The target is lipid A biosynthesis acyltransferase from Chloroflexota.

Target sequence: MTTSRINLQTLTNSRFGVWLALAISKHTPPWLGYRIADFGAAITAARRHSPLVRALRANQWVISGGGLSEKELRRAVYEVLHQHTHGLYDFYHNLDRPQEVLRRTDFDPSFAGLFEQVKSGQHPALFLTPHTSNFDLAGRSLALRGLNFQVLSFPRPPSGYQLQNRIRTEVGIEVTPMGIEATQKAKQRLRSGGVVLTGLDRPLADARLRPRFFGRPAPLPVAYVHLALQCGVPMYVVACVSPRPHFYRLVCSPPIWPQPHPDRDSELLLNTEAVLAEAEKIIRAYPRQWAMFYPVWPEVQV

Starting binder sequence: MKYTPKDFVDALENVVKNALKGSLNDEDYRKAAYDLFKVLFPDDDSEENFEKFLKYMKKFMKEFKKFLE

Co-folded model of the target and the binder:
Amino acid sequence: MTTSRINLQTLTNSRFGVWLALAISKHTPPWLGYRIADFGAAITAARRHSPLVRALRANQWVISGGGLSEKELRRAVYEVLHQHTHGLYDFYHNLDRPQEVLRRTDFDPSFAGLFEQVKSGQHPALFLTPHTSNFDLAGRSLALRGLNFQVLSFPRPPSGYQLQNRIRTEVGIEVTPMGIEATQKAKQRLRSGGVVLTGLDRPLADARLRPRFFGRPAPLPVAYVHLALQCGVPMYVVACVSPRPHFYRLVCSPPIWPQPHPDRDSELLLNTEAVLAEAEKIIRAYPRQWAMFYPVWPEVQV
Amino acid sequence: MKYTPKDFVDALENVVKNALKGSLNDEDYRKAAYDLFKVLFPDDDSEENFEKFLKYMKKFMKEFKKFLE
Repeated sequence: MTTSRINLQTLTNSRFGVWLALAISKHTPPWLGYRIADFGAAITAARRHSPLVRALRANQWVISGGGLSEKELRRAVYEVLHQHTHGLYDFYHNLDRPQEVLRRTDFDPSFAGLFEQVKSGQHPALFLTPHTSNFDLAGRSLALRGLNFQVLSFPRPPSGYQLQNRIRTEVGIEVTPMGIEATQKAKQRLRSGGVVLTGLDRPLADARLRPRFFGRPAPLPVAYVHLALQCGVPMYVVACVSPRPHFYRLVCSPPIWPQPHPDRDSELLLNTEAVLAEAEKIIRAYPRQWAMFYPVWPEVQV
Repeated sequence: MKYTPKDFVDALENVVKNALKGSLNDEDYRKAAYDLFKVLFPDDDSEENFEKFLKYMKKFMKEFKKFLE
């Protein structure tokens, strides 16, 4: 009869609850904030039948090559959530501490040279990013270091993403939901020597094409290939990784030049699979840092 | 981990209940705050560290109560 849902769960599922959690993160000292994050990760992981935990289990199982026992899957889910909740705390706690953001981030040599080239505004590039580690903090660090870029985001983002997109705009990141207008702006920016960034690993509900990712067809975006081809620009897989706790490093792939193909579907698939192959290398190096809470392979249930 | 997620939720709910029912300076609130402190830091026996935690929790709960009004 009476709902037995706890007040904490209600707070985390509403706009008020999200706002309160963010305010707590902003004002809670790190020694306490990280402990709260630990329990937040444990609480979330304990909801084994939730869509979020099921997606994490399936995704971790696939990227392991099917080699994880039940105990190892539960541990993997917790480790992903632990990394993510600590990353969220670091992001929100330091929104008004730009020097701390700069101190906690750096560039791998693979990315440092590319960054100087793209910062000049004379090296157009399409950045494709897997959702790894503290990708929001990494993006903020790029803006703080003077990179101007446009983000192509999902249309009608979830309410938590709406707040995050507002935060991105406050540091000069141009956030545009995908559509005709955003694509035209992206083309103009790329043709002027600028940078456009979009995610590569968010599964689509109604994907027509299914590029292979970790050896399995997945309903992942392919449309960015057309953008790169039409503008004649290289693609780079750019990712955040955490080589040690609470420190965040940007890495990137070599340039991936889009290849035209007479068959349109093959053109999208082959170029996307080249991008995904570079993302696989990064995810394999840091599998527990892949913060993918949607089922990338919907047919996989473990 | 010595304490479970349920222990954390129960201790946190008890802190909130006591904060809303009475004074943030009374012994019922202090006891609830100590129980939460033990869940978060089970190996910390320091009265000094508990007093720091208690001060922070009082400040936060005072602002939270204002927000609810």

All structures and binding effects described here were predicted by computation, and none were measured.

## Candidate 1: positions 13 and 67

The first candidate changed the binder's E to F at position 13 and F to L at position 67. The modelled interaction stayed about as strong, and the starting design remained the baseline.

In the binder's first helix, E13 had only grazed the target's I6 and N7, and the new phenylalanine found no lasting partner. In the third helix, F67 had rested against the target's F16 and W19, while the smaller leucine kept only W19. Either that loss mattered little or the two replacements offset each other.

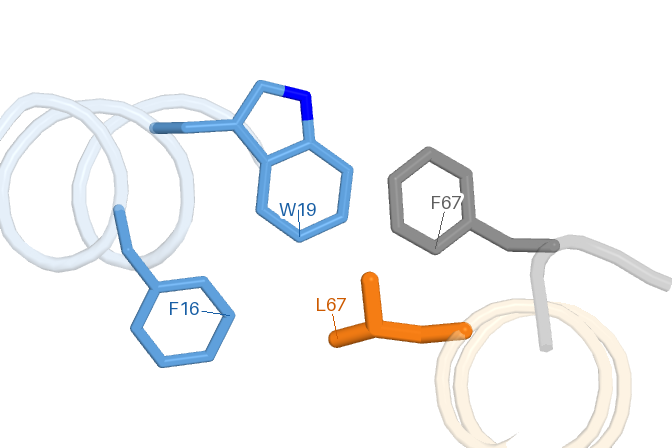
F to L at binder position 67 beside target F16 and W19, with the old side chain in gray, the new one in orange and target residues in blue. Throughout, dashed lines are the polar contacts of just the one model drawn; the text follows the consensus of the predictions, so the two can differ.

## Candidate 2: positions 8, 40 and 67

Three replacements came together: F to K at position 8, L to W at position 40 and F to K at position 67. The combination was computed to be highly unfavorable and was discarded.

The binder could no longer be placed reliably on the target. Previously, its F8 had lain against target F39 and I43, and its F67 against F16 and W19. Lysine carries a charge that such oily surfaces cannot compensate. Binder L40, in the second helix, had touched target R35 and F39 and made a backbone hydrogen bond to R35, an arrangement that a bulky tryptophan might disturb. Any of the three could have been responsible.

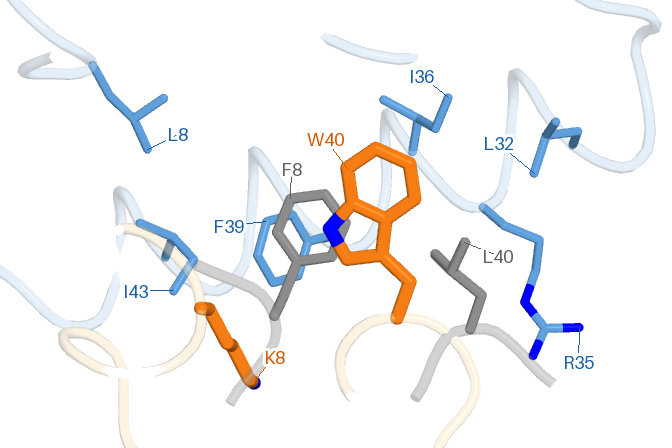
L to W at binder position 40 and F to K at position 8, with target L8, L32, R35, I36, F39 and I43.

## Candidate 3: positions 12 and 41

With L to G at position 12 and F to E at position 41, the modelled interaction became much weaker, so the baseline stood.

No dependable binding arrangement emerged. The binder's loop residue F41 had nestled among target W31, L32 and R35. Glutamate might seem a natural partner for that arginine, but it offers little to the tryptophan and leucine. Binder L12 had only brushed target L8, although glycine there could have loosened the first helix and removed internal packing.

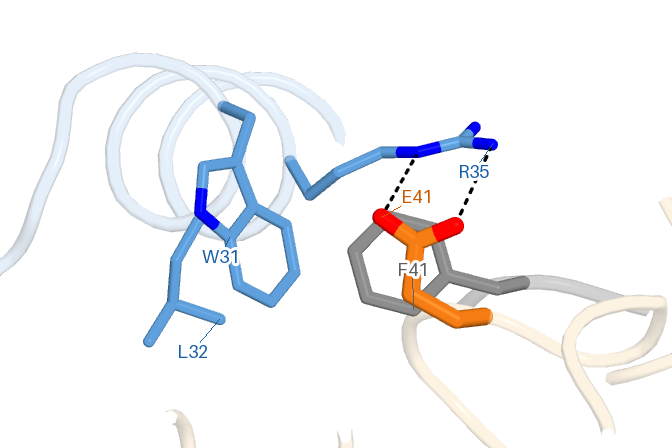
F to E at binder position 41, with target W31, L32 and R35.

## Candidate 4: positions 8 and 9

This candidate carried F to V at position 8 and V to A at position 9. It was computed to be far less favorable than the baseline and was dropped.

Its position on the target was uncertain. Both replacements kept the first helix hydrophobic while shrinking its side chains. Valine probably could not span target F39 and I43 as F8 had, and alanine had less reach than V9, which had only skimmed target I6, L8 and I43. Hydrophobic character alone appeared insufficient here.

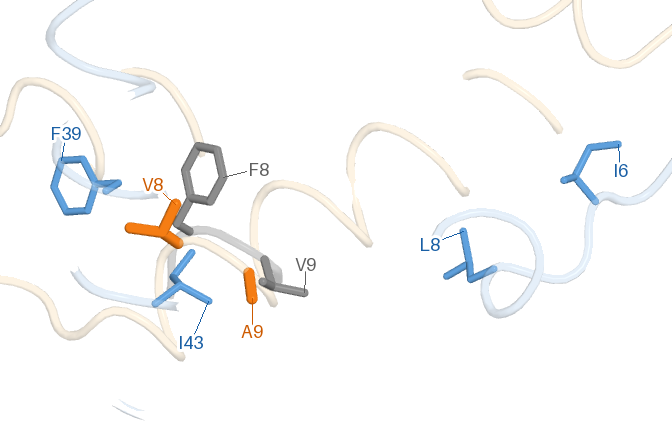
F to V at binder position 8 and V to A at position 9, with target I6, L8, F39 and I43.

## Candidate 5: positions 60 and 64

The third helix received F to L at position 60 and F to L at position 64. The modelled interaction grew much stronger, and this candidate became the baseline.

Binder F60 had leaned on target I24 alone, whereas L60 met A23, I24, H27 and T28. Position 64 traded target L20 for F16 and W19. Elsewhere, binder V9 settled against target I43 and binder E63 against H27, while binder Y56 lost its contact with T28, including a hydrogen bond.

The smaller side chains thus reached more of the target. A plausible reading is that the two rings had kept the helix from seating well, though neither leucine was tested alone.

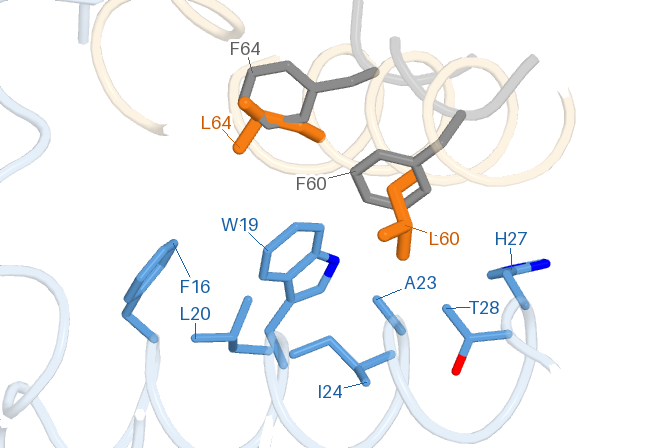
F to L at binder positions 60 and 64, with target F16, W19, L20, A23, I24, H27 and T28.

## Candidate 6: positions 1, 52 and 67

Next came M to L at position 1, K to E at position 52 and F to Y at position 67. Together they were computed to be favorable, and all three entered the baseline.

Binder Y67 preserved the contacts with target F16 and W19, as might be expected of a ring that differs only by a hydroxyl group. E52 lay against target W31, which K52 had scarcely reached. At the binder's tip, L1 grazed target R35, where M1 had no stable partner in the baseline. These modest differences did not single out a cause for the gain.

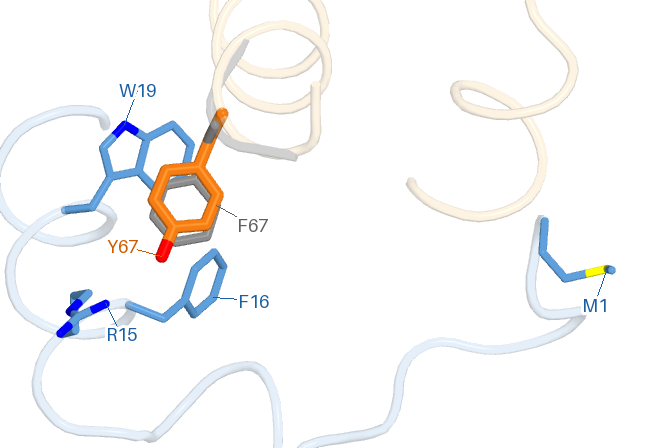
F to Y at binder position 67, with target M1, R15, F16 and W19.

## Candidate 7: positions 8 and 56

Replacing F to L at position 8 and Y to L at position 56 made the modelled interaction much weaker. Neither change was kept.

The prediction settled on no trustworthy placement. Binder F8 had covered target F39 and I43, and Y56 had lain against P29 and W31. Flat rings fit well against proline and other aromatic residues, and leucine may have been a poor substitute at one or both sites. What had suited positions 60 and 64 was no general rule.

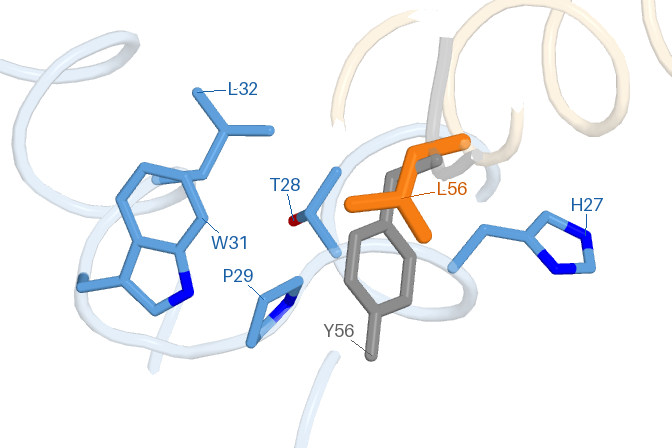
Y to L at binder position 56, with target H27, T28, P29, W31 and L32.

## Candidate 8: positions 60, 63 and 68

The replacements were L to M at position 60, E to D at position 63 and L to V at position 68. The result was computed to be strongly unfavorable, leaving the baseline unchanged.

The contacts did not explain this. Binder M60 retained target A23, I24 and T28 and added H27. D63 stayed against target W19 and formed a hydrogen bond to H27, and V68 engaged target I6 more fully than leucine had. One possible cost lay within the binder, since aspartate and valine favor helices less than the residues they replaced.

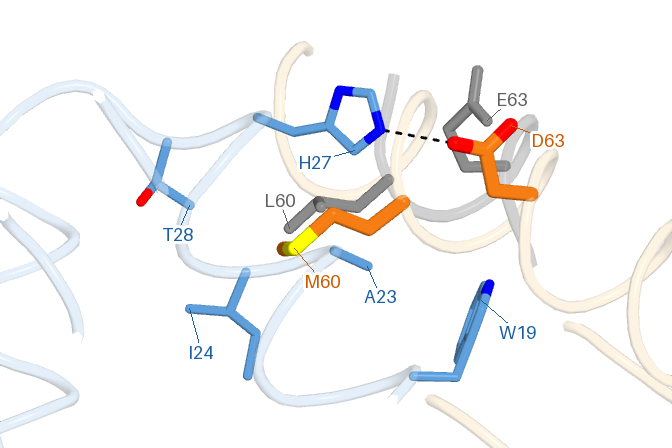
L to M at binder position 60 and E to D at position 63, with target W19, A23, I24, H27 and T28.

## Candidate 9: positions 17, 52 and 63

This candidate combined K to R at position 17, E to I at position 52 and E to P at position 63. Its modelled interaction was far weaker, and it was set aside.

Binder E63 had rested on target W19 and H27, but proline only brushed W19, and binder L60 lost target T28. Proline lacks the backbone hydrogen that a helix needs, so distortion of the third helix was a likely contributor. The other changes looked milder: I52 kept target W31, and R17 gained a faint touch on target L8.

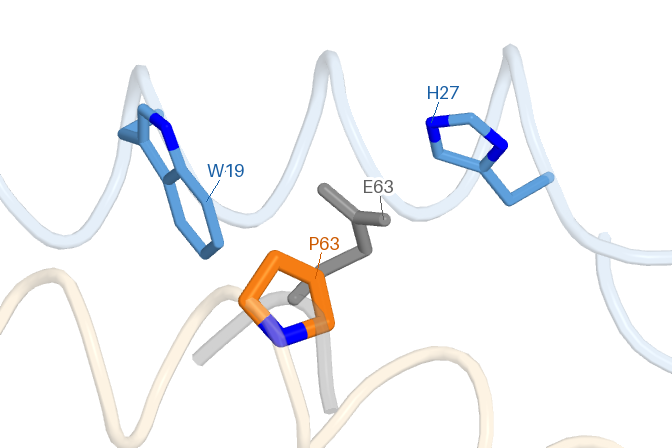
E to P at binder position 63, with target W19 and H27.

## Candidate 10: positions 42 and 67

P to K at position 42 was paired with Y to D at position 67. The pair was computed to be very unfavorable and was not retained.

The binder had no well-defined place on the target. Aspartate put a short, charged side chain where Y67 had met target F16 and W19. Like the earlier lysine, it probably suited those rings less than phenylalanine, tyrosine or leucine. Binder P42 had been at the fringe of target R35, so lysine could also have added repulsion or altered the loop carrying F41.

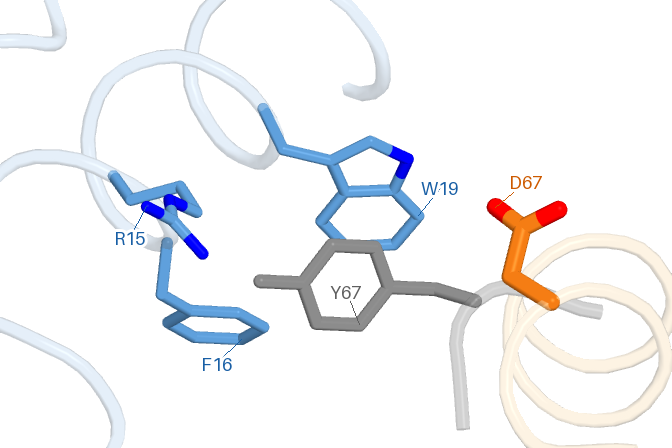
Y to D at binder position 67, with the variant laid onto the earlier design's pose, beside target R15, F16 and W19.

## Candidate 11: positions 9 and 68

With V to A at position 9 and L to V at position 68, the modelled interaction weakened, and the baseline was kept.

Binder V9 had by now been sitting against target L8 and I43, and alanine held neither. New contacts from binder V68 to target I6 and from binder Y3 to target F39 apparently did not compensate. The same alanine had accompanied a much larger loss in candidate 4, which pointed toward F8 in that case, although the baselines and companion replacements differed.

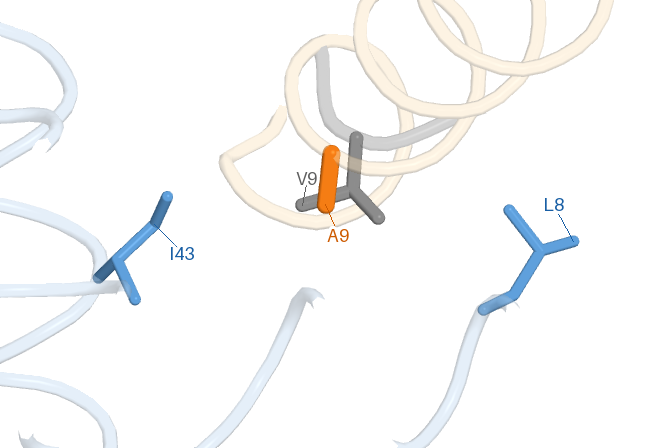
V to A at binder position 9, with target L8 and I43.

## Candidate 12: positions 12 and 16

The first helix received L to F at position 12 and V to M at position 16. The change was computed to be favorable, and this candidate took over as the baseline.

Binder L12 had lacked a consistent target partner, but F12 reached target L20. M16 lay against target I6, which valine had only skimmed. Binder L60 lost target T28 along the way. The larger hydrophobic side chains probably filled spare room at the interface, though their separate contributions were unknown.

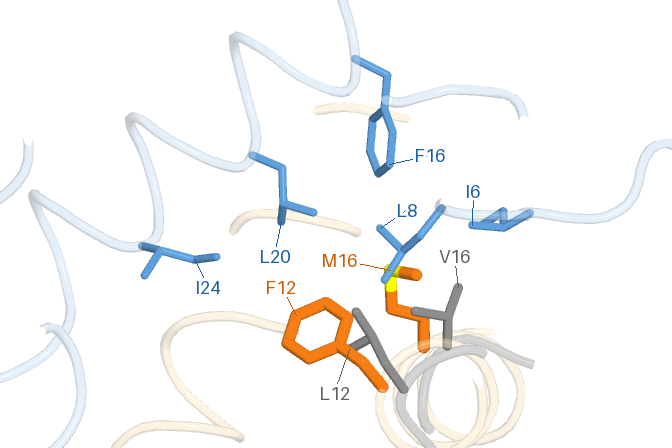
V to M at binder position 16 and L to F at position 12, with target I6, L8, F16, L20 and I24.

## Candidate 13: positions 20 and 60

Here the replacements were L to M at position 20 and L to M at position 60. The modelled interaction became considerably weaker, and both were rejected.

Binder M20 lost leucine's slight touch on target I6. M60 kept target I24 but lost A23, and binder Y56 came away from target W31. Methionine at position 60 had now appeared in two large losses, once with more contacts and once with fewer. Its flexible chain may fit less well than branched leucine, but other changes accompanied it both times.

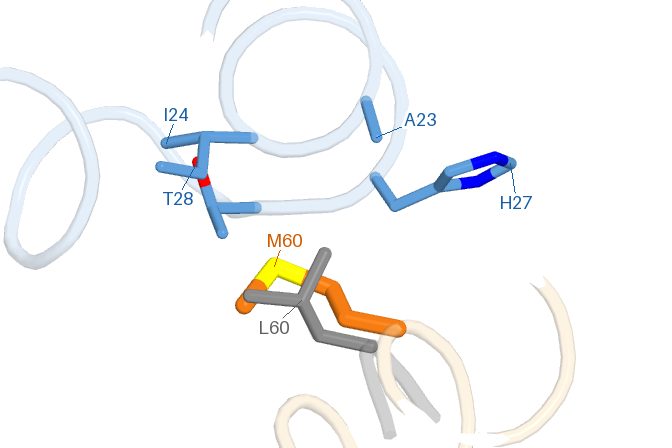
L to M at binder position 60, with target A23, I24, H27 and T28.

## Candidate 14: positions 9, 53 and 60

This candidate introduced V to E at position 9, F to V at position 53 and L to W at position 60. It was computed to be far less favorable, so the baseline held.

Several new contacts looked attractive. Binder E9 kept target L8 and I43 and formed a salt bridge with R47. W60 gave up target A23 but touched I24, T28, L32 and I36, with a hydrogen bond to T28. Its neighbors shifted, however: position 53 moved from target L32 to W31, and Y56 did the reverse. Binder L40 lost target I36, and binder E63 lost target H27. The large ring may have displaced the third helix, while E9 may have paid a price for bringing charge against hydrophobic residues.

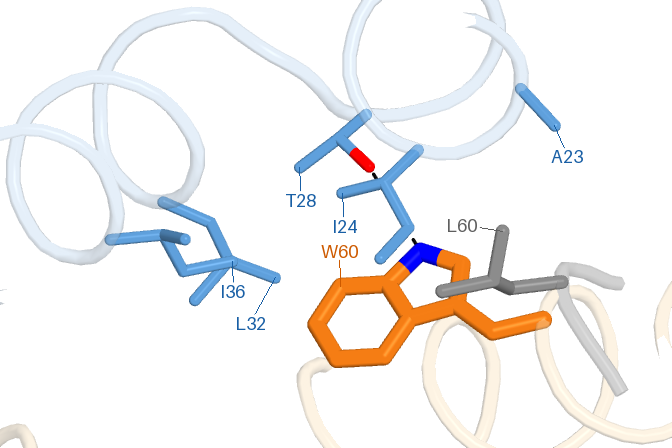
L to W at binder position 60, with target A23, I24, T28, L32 and I36.

## Candidate 15: positions 8 and 68

F to Q at position 8 and L to W at position 68 left the modelled interaction much weaker, and the baseline stayed in place.

The binder could not be positioned with confidence. Glutamine put a polar amide where F8 had met target F39 and I43. Binder L68 had no persistent target contact to lose, although tryptophan could have caused crowding. Every candidate that replaced F8 had lost its reliable placement, which implicated that ring even though it was never changed alone.

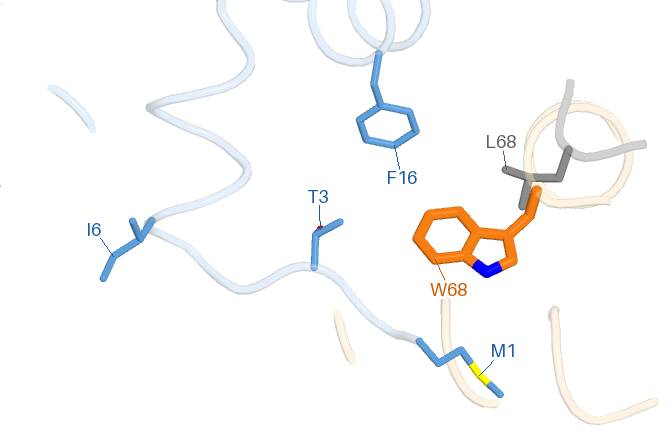
L to W at binder position 68, with target M1, T3, I6 and F16.

## The resulting design

The best design was candidate 12, which also carried the replacements from candidates 5 and 6. It differed from the start in having L1, F12, M16, E52, L60, L64 and Y67. Its modelled interaction was much stronger than the starting design's, and its interface was predicted with confidence.

Final binder sequence: LKYTPKDFVDAFENVMKNALKGSLNDEDYRKAAYDLFKVLFPDDDSEENFEEFLKYMKKLMKELKKYLE

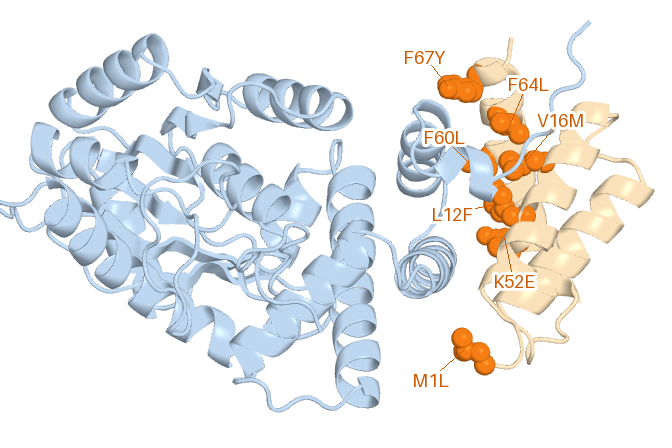
The whole final complex, with the target in pale blue, the binder in pale orange and side chains that differ from the start as orange spheres.

## What the predictions favored

The predictions favored a largely hydrophobic binder face, with side chains sized to each site. On the first helix, that meant an aromatic F8 against target F39 and I43, supported by P5 at target A42 and I43 and by V9 at target L8 and I43. Larger hydrophobic residues, F12 and M16, reached target L20 and I6. Binder V39 and L40 also covered target F39, with L40 making a backbone hydrogen bond to R35, while the ring of F41 met target W31, L32 and R35.

Along the third helix, the favored designs kept aromatic F53 and Y56 against the target's P29, W31 and L32. They used leucine at position 60 for target A23 and I24, and leucine at position 64 with tyrosine at position 67 for target F16 and W19. Long charged side chains fitted alongside target rings, with E52 at W31, K59 at H27 and E63 at W19 and H27.

Although always tested in combination, the changes to avoid were smaller or polar residues at position 8, charge at positions 41 and 67, methionine or tryptophan at position 60, and glycine or proline within the helices. An added hydrogen bond or salt bridge was not enough to ensure stronger predicted binding.